A minibinder for a response regulatory domain from Ignavibacteria

The surface covered by the binder was a largely hydrophobic helical patch bordered by polar and charged residues, many of them in loops. It belonged to a response regulatory domain-containing protein from Ignavibacteria, and the binder was a 72-residue miniprotein.

Target sequence: MKVLIADDNKNVRELIKKILLNAQMKVELLEAIDGEDAISIFQKKRPDLVLMDIVMTPIDGLVATRKIISMNPQAKIIIVSQYPEEEYKREAFACGAIEYFNKENLSAIPSIIKKYIQTQ

Starting binder: SLVQKLREEIEKLRRLTKKYGEYALRQIAEGNFKKLEEGRRRFKREDDEIWGRIAELIEEIFEAKRSGKLNQ

The predicted pose of the binder on its target:
Amino acid sequence: MKVLIADDNKNVRELIKKILLNAQMKVELLEAIDGEDAISIFQKKRPDLVLMDIVMTPIDGLVATRKIISMNPQAKIIIVSQYPEEEYKREAFACGAIEYFNKENLSAIPSIIKKYIQTQ
Amino acid sequence: SLVQKLREEIEKLRRLTKKYGEYALRQIAEGNFKKLEEGRRRFKREDDEIWGRIAELIEEIFEAKRSGKLNQ
Repeated sequence: MKVLIADDNKNVRELIKKILLNAQMKVELLEAIDGEDAISIFQKKRPDLVLMDIVMTPIDGLVATRKIISMNPQAKIIIVSQYPEEEYKREAFACGAIEYFNKENLSAIPSIIKKYIQTQ
Repeated sequence: SLVQKLREEIEKLRRLTKKYGEYALRQIAEGNFKKLEEGRRRFKREDDEIWGRIAELIEEIFEAKRSGKLNQ
């Protein structure tokens, strides 16, 4: 069971890993530093779930989400964002994301992962 | 308290995120794309620092819960 964490902020990636370890989640963690990296790792490793930040350069998370979904319509991508605006949420779902999650509530990440990975 | 400190850092993050958004829109409207990129890097550094403190506080909260749970 593989989860890709795509965020250009090392502290955010490390925090998510700490939260999952503290919740005793048994998952293989992959990391991407931008949207281009996320696409490449998805193609190579085929993670079961992607936690995708929006604001990354040179390719942002919404662009990366759309590309990944076009190549694999079954991809499970959760947008993880600091931006509360409804427009970003609508764009995330339009790109094919299955969930839009606020970074302020990272403690709920284990529950969200269980929700989408345990669906057979 | 650790929880209060965490809330304070999250509020700083929210304010920084809004400030960057407003700054970026201004630079785009004025055609100042070099300043846009420089501002992005500056806000990125501040964003990283806040997330670093958030990560430390979360670690401390996890440790406190484990210790309190074992001491009960």

All structures and changes in binding described here came from prediction, not measurement.

At the start, the binder's first helix lay against target loop residues Q82, Y83 and E104. Its second helix ran from target D8 and N9, across V12 and L15, to K18, I19 and N22. Each design made one or more replacements in the template, meaning the best binder so far, and was compared with it.

Y20→V in the binder gave predicted binding about equal to that of the starting template. The tyrosine, on the first helix, had only grazed target Y83, and valine did the same, so the large ring seemed to add little to the interface.

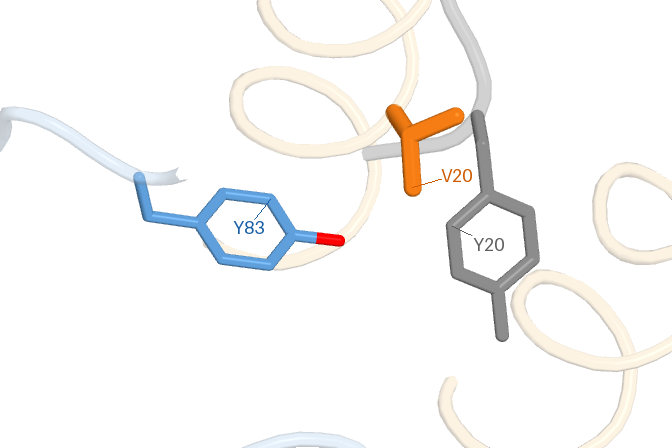
Y20→V beside target Y83, with the old side chain in gray, the new one in orange and the target's residues in blue. Here and below, any dashes link polar atoms that lie close in one sampled model; the text counts only contacts that most of the models share.

For A55→Y, the predicted effect on binding was neutral. Alanine on the second helix had rested against target L15, whereas tyrosine also reached E14 and K18. Touching more of the target brought no evident benefit, and the template kept its alanine.

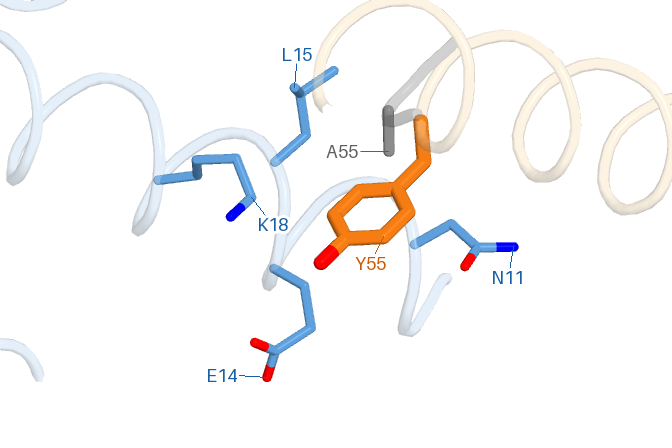
A55→Y with target N11, E14, L15 and K18.

With I10→F, the binder was expected to hold the target more strongly, and this design became the template. Both side chains lay against target E104 from the first helix. Elsewhere, binder W51 stopped packing against target Q82 but kept its hydrogen bond to it. The broad phenyl ring may have covered the glutamate's carbon chain better, although the contacts alone did not explain the gain.

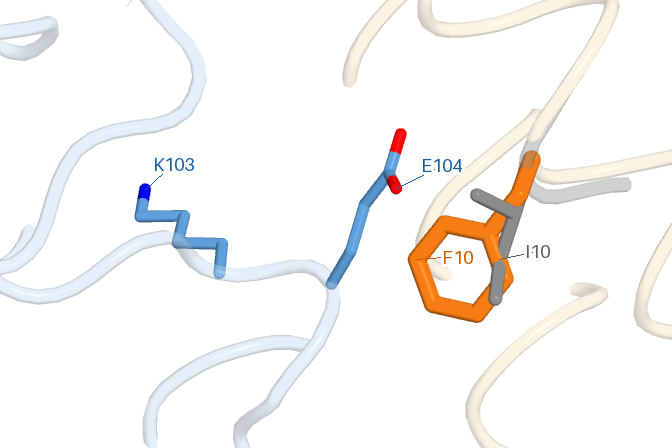
I10→F with target K103 and E104.

W51→I + A55→E produced far looser predicted binding than the template. Binder W51, on the second helix, had nestled among target V12, L15, K103 and L106 while hydrogen bonding to Q82, and binder A55 had by now only brushed target N11 and L15. The variant could not be placed reliably on the target and was dropped. Losing the large ring or putting a negative charge near target E14 could each have hurt, but this design did not separate them.

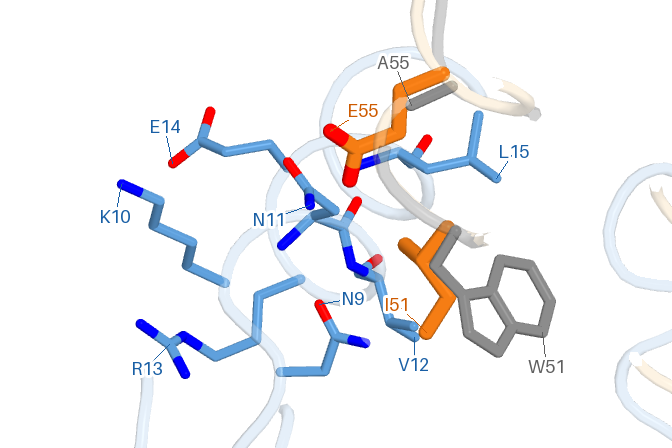
W51→I + A55→E laid onto the earlier design's pose, with target residues N9 through L15.

For W51→L alone, the computed outlook was strongly negative, and tryptophan stayed. No dependable bound arrangement emerged. Leucine is hydrophobic, but it probably could not span the site from target V12 to L106, and its side chain had no hydrogen bond to offer Q82.

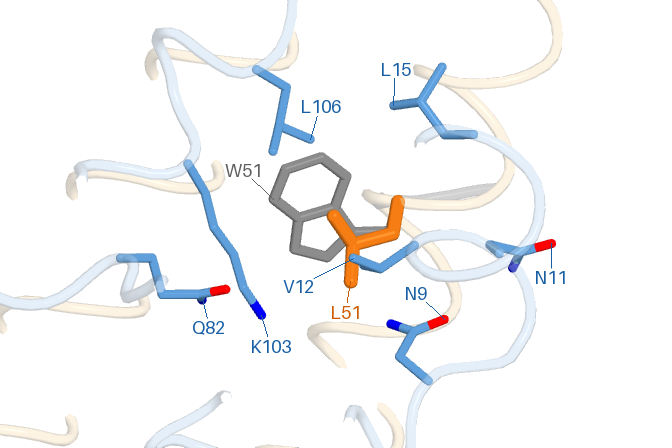
W51→L laid onto the earlier design's pose, among target N9, V12, L15, Q82, K103 and L106.

Given W51→Y, the binder was predicted to bind much less strongly, so the template stood. Tyrosine offered both an aromatic ring and a hydrogen bond donor, yet the binder's position was again uncertain. This suggested that the site depended on the shape of tryptophan, whose fused rings could cover the hydrophobic residues while presenting an NH to target Q82.

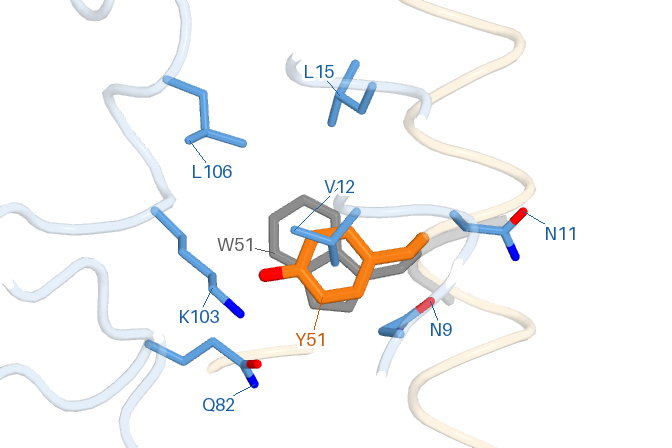
W51→Y among target N9, V12, L15, Q82, K103 and L106.

A55→L tightened the modelled binding and was carried forward. Where alanine had skimmed target N11 and L15, leucine settled against E14, L15 and K18. Binder E59 also gained packing against target K18, while binder R14 lost its packing against target E104. Tyrosine had reached the same residues as leucine without benefit on an earlier template, so the fit of a medium-sized aliphatic side chain probably mattered more than reach.

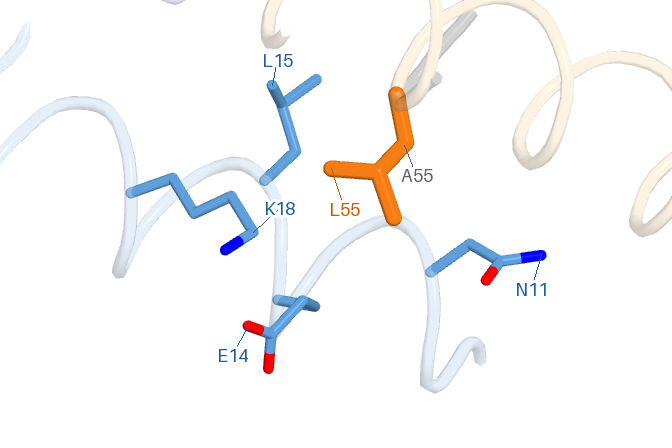
A55→L with target N11, E14, L15 and K18.

The prediction for D47→Y was strongly unfavorable, and the replacement was discarded. The aspartate, on the second helix, had hydrogen bonded to target N9 and Q82, whereas the tyrosine variant found no convincing placement. A bulky ring plausibly did not fit where a short polar group had sat between the target's loops.

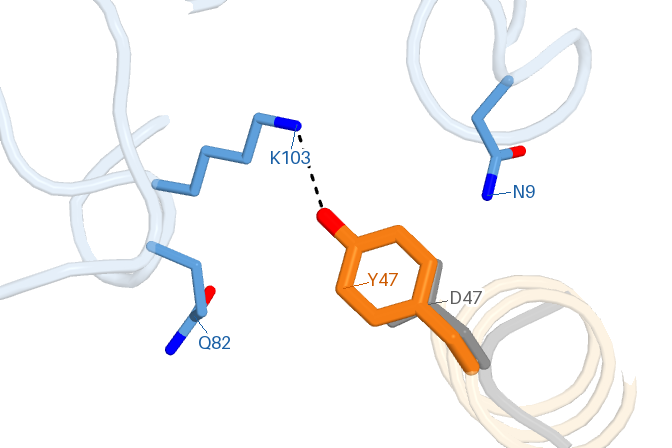
D47→Y with target N9, Q82 and K103.

With L13→F, the binder was expected to bind less strongly, and leucine was retained. Leucine on the first helix had leaned on target Q82, and phenylalanine extended to K103 and E104 as well. However, binder T17 and D47 lost their hydrogen bonds to Q82, with T17 packing against it instead, and binder K44 lost its salt bridge to target D8. The added bulk appeared to disturb the polar network around it.

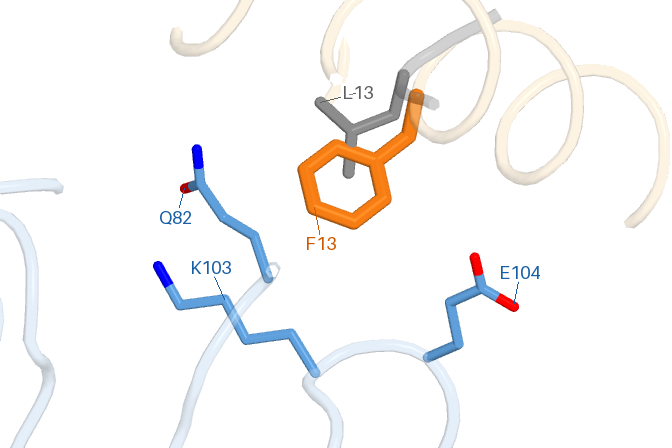
L13→F with target Q82, K103 and E104.

R14→Q + I54→L gave looser computed binding than the template and was not kept. Arginine on the first helix had formed a salt bridge with target E104, which neutral glutamine hardly reached. On the second helix, isoleucine had grazed target L15, and leucine made no lasting contact. The lost charge pair seemed the likelier cause, though neither replacement was tested alone.

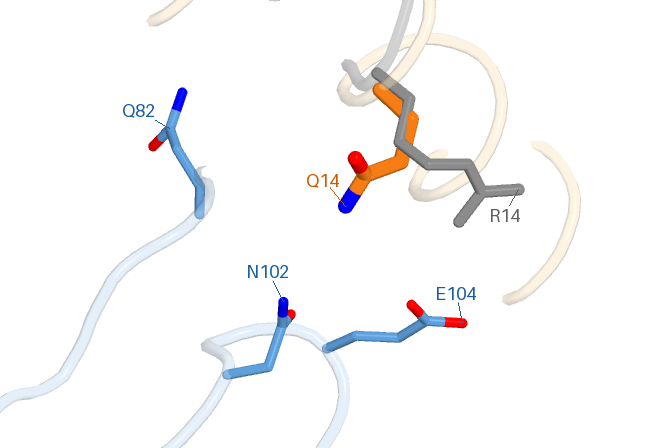
R14→Q with target Q82, N102 and E104.

For L13→K + D47→L, the predicted outlook was much worse, leaving the template unchanged. Binder L13 had packed against target Q82, and binder D47 had hydrogen bonded to target N9 and Q82. The variant had no trustworthy bound structure. A charge in place of a packing group, a hydrocarbon in place of a hydrogen bond acceptor, or both may have been responsible.

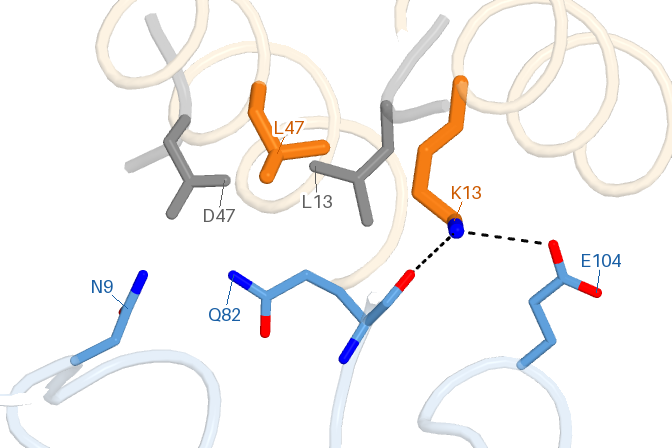
L13→K + D47→L with target N9, Q82 and E104.

Carrying K44→S + L55→P, the binder was predicted to hold the target far less strongly, and the pair was rejected. Serine lost the lysine's salt bridge to target D8. Proline touched target N11 and K18 but gave up E14 and L15. Binder T17 and I54 gained some packing, but binder D47 lost its hydrogen bond to target N9, binder D48 its backbone hydrogen bond to target N11, and binder W51 its contact with target L106. Proline lacks the backbone NH that a helix uses, so distortion of the second helix may have compounded the lost charge pair.

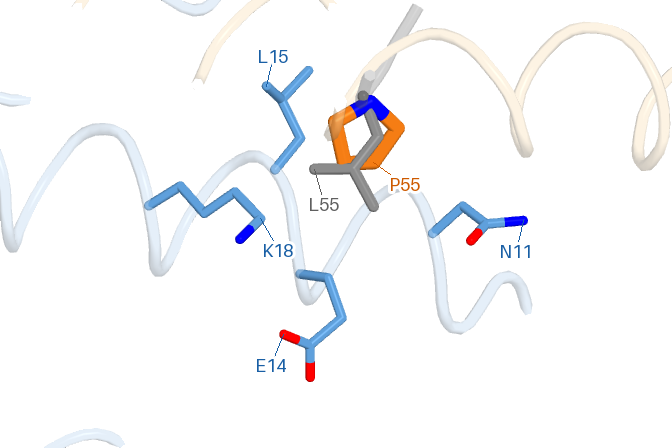
L55→P with target N11, E14, L15 and K18.

F10→T + E59→A produced much looser modelled binding and was set aside. Threonine still touched target E104, and alanine on the second helix still touched target K18, but the glutamate's salt bridge to K18 was gone. Binder W51 regained packing against target Q82. The smaller surface at position 10 and the missing charge at 59 could both have contributed.

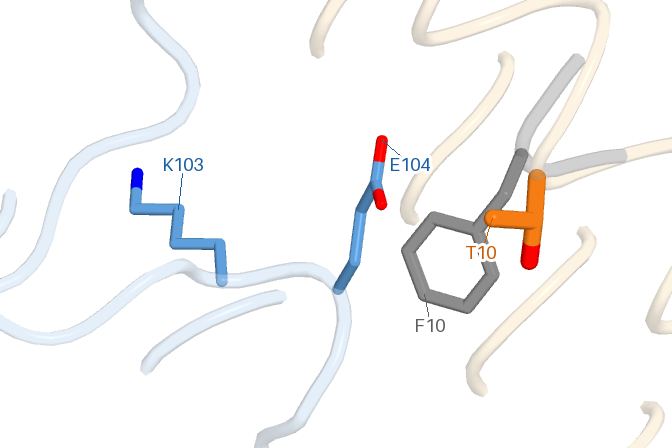
F10→T with target K103 and E104.

For Y20→F + D47→N, the computed outlook was positive, and both replacements entered the template. Neither ring at position 20 made steady contact with the target. Asparagine kept the hydrogen bond to target Q82 but not the one to N9. A neutral amide costs less to withdraw from water than a carboxylate, which may have helped, but an indirect effect of binder F20 could not be excluded.

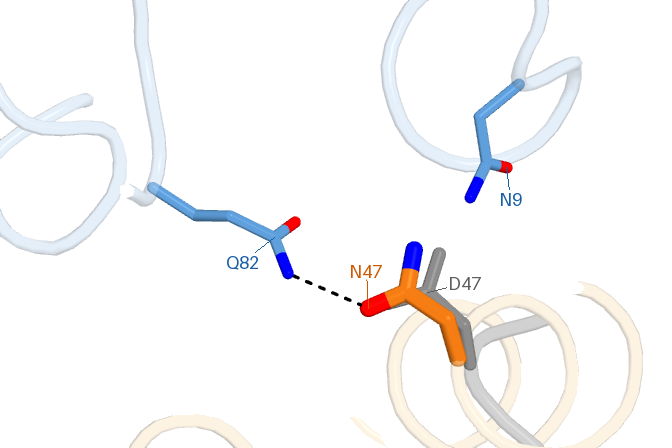
D47→N with target N9 and Q82.

With D48→N + I58→T, both on the second helix, the binder was expected to bind more strongly, and this design became the template. Asparagine kept the backbone hydrogen bond to target N11 and traded the aspartate's bond to N9 for another to N11. Threonine lay against target L15 as isoleucine had, while binder L55 lost its packing against target K18. The rearranged hydrogen bonding was a plausible cause, but neither replacement could be credited alone.

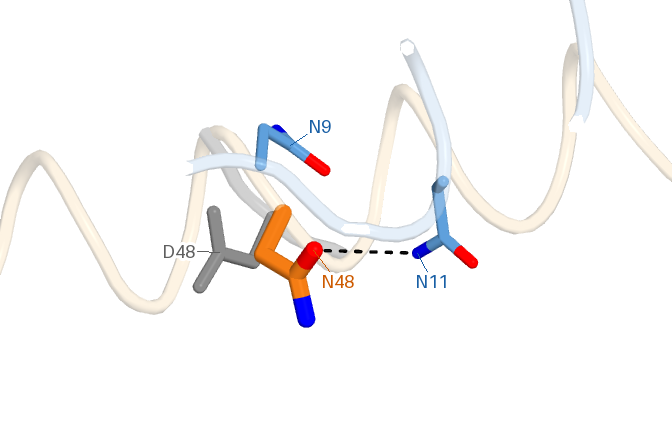
D48→N with target N9 and N11.

E11→K + K65→Q left predicted binding about level with the template and was not adopted. Binder position 11, on the first helix, made no persistent target contact with either charge. On the second helix, K65 had made none either, and glutamine only brushed target N22. Both positions seemed too peripheral to matter much.

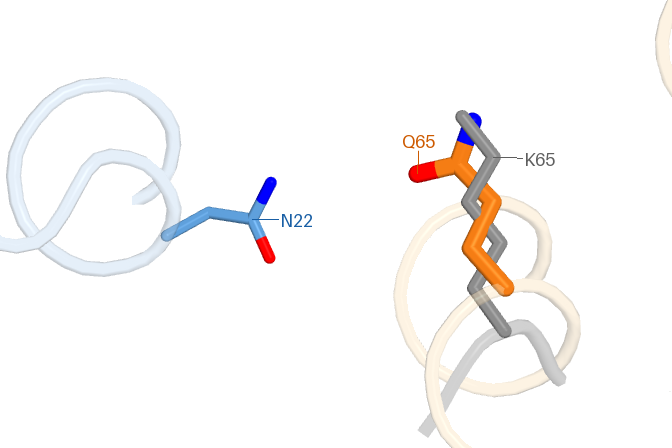
K65→Q with target N22.

The best design overall combined I10→F + Y20→F + D47→N + D48→N + A55→L + I58→T. It was predicted to bind far better than the starting binder, and its interface was modelled with confidence.

Final binder: SLVQKLREEFEKLRRLTKKFGEYALRQIAEGNFKKLEEGRRRFKRENNEIWGRILELTEEIFEAKRSGKLNQ

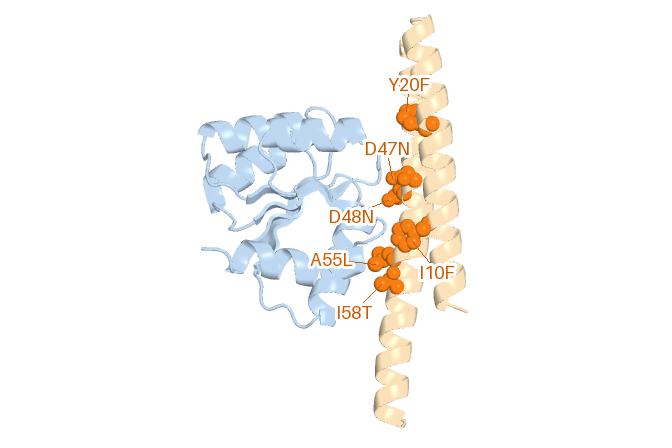
The whole final complex, with the target in pale blue, the binder in pale orange and the side chains that differ from the start as orange spheres.

For this target, the predictions favored a tryptophan at binder position 51, set among target V12, L15, K103 and L106 and hydrogen bonded to Q82. Along the target helix, they favored leucine at binder position 55, with binder T58 also covering L15, and the unvaried binder F62 covering K18, I19 and N22. At binder positions 47 and 48, the preferred designs had short, neutral amides facing target Q82 and N11, although each arrived with another replacement. On the binder's first helix, the predictions favored phenylalanine at 10 against target E104 and leucine at 13 against target Q82, beside the hydrogen bond from binder T17.

The favored designs also kept salt bridges from binder R14, K44 and E59 to target E104, D8 and K18, respectively, though these residues were only replaced in paired changes. The predictions argued against smaller side chains at binder position 51, bulky or hydrophobic ones at 47, a ring at 13 and, probably, proline within the second helix.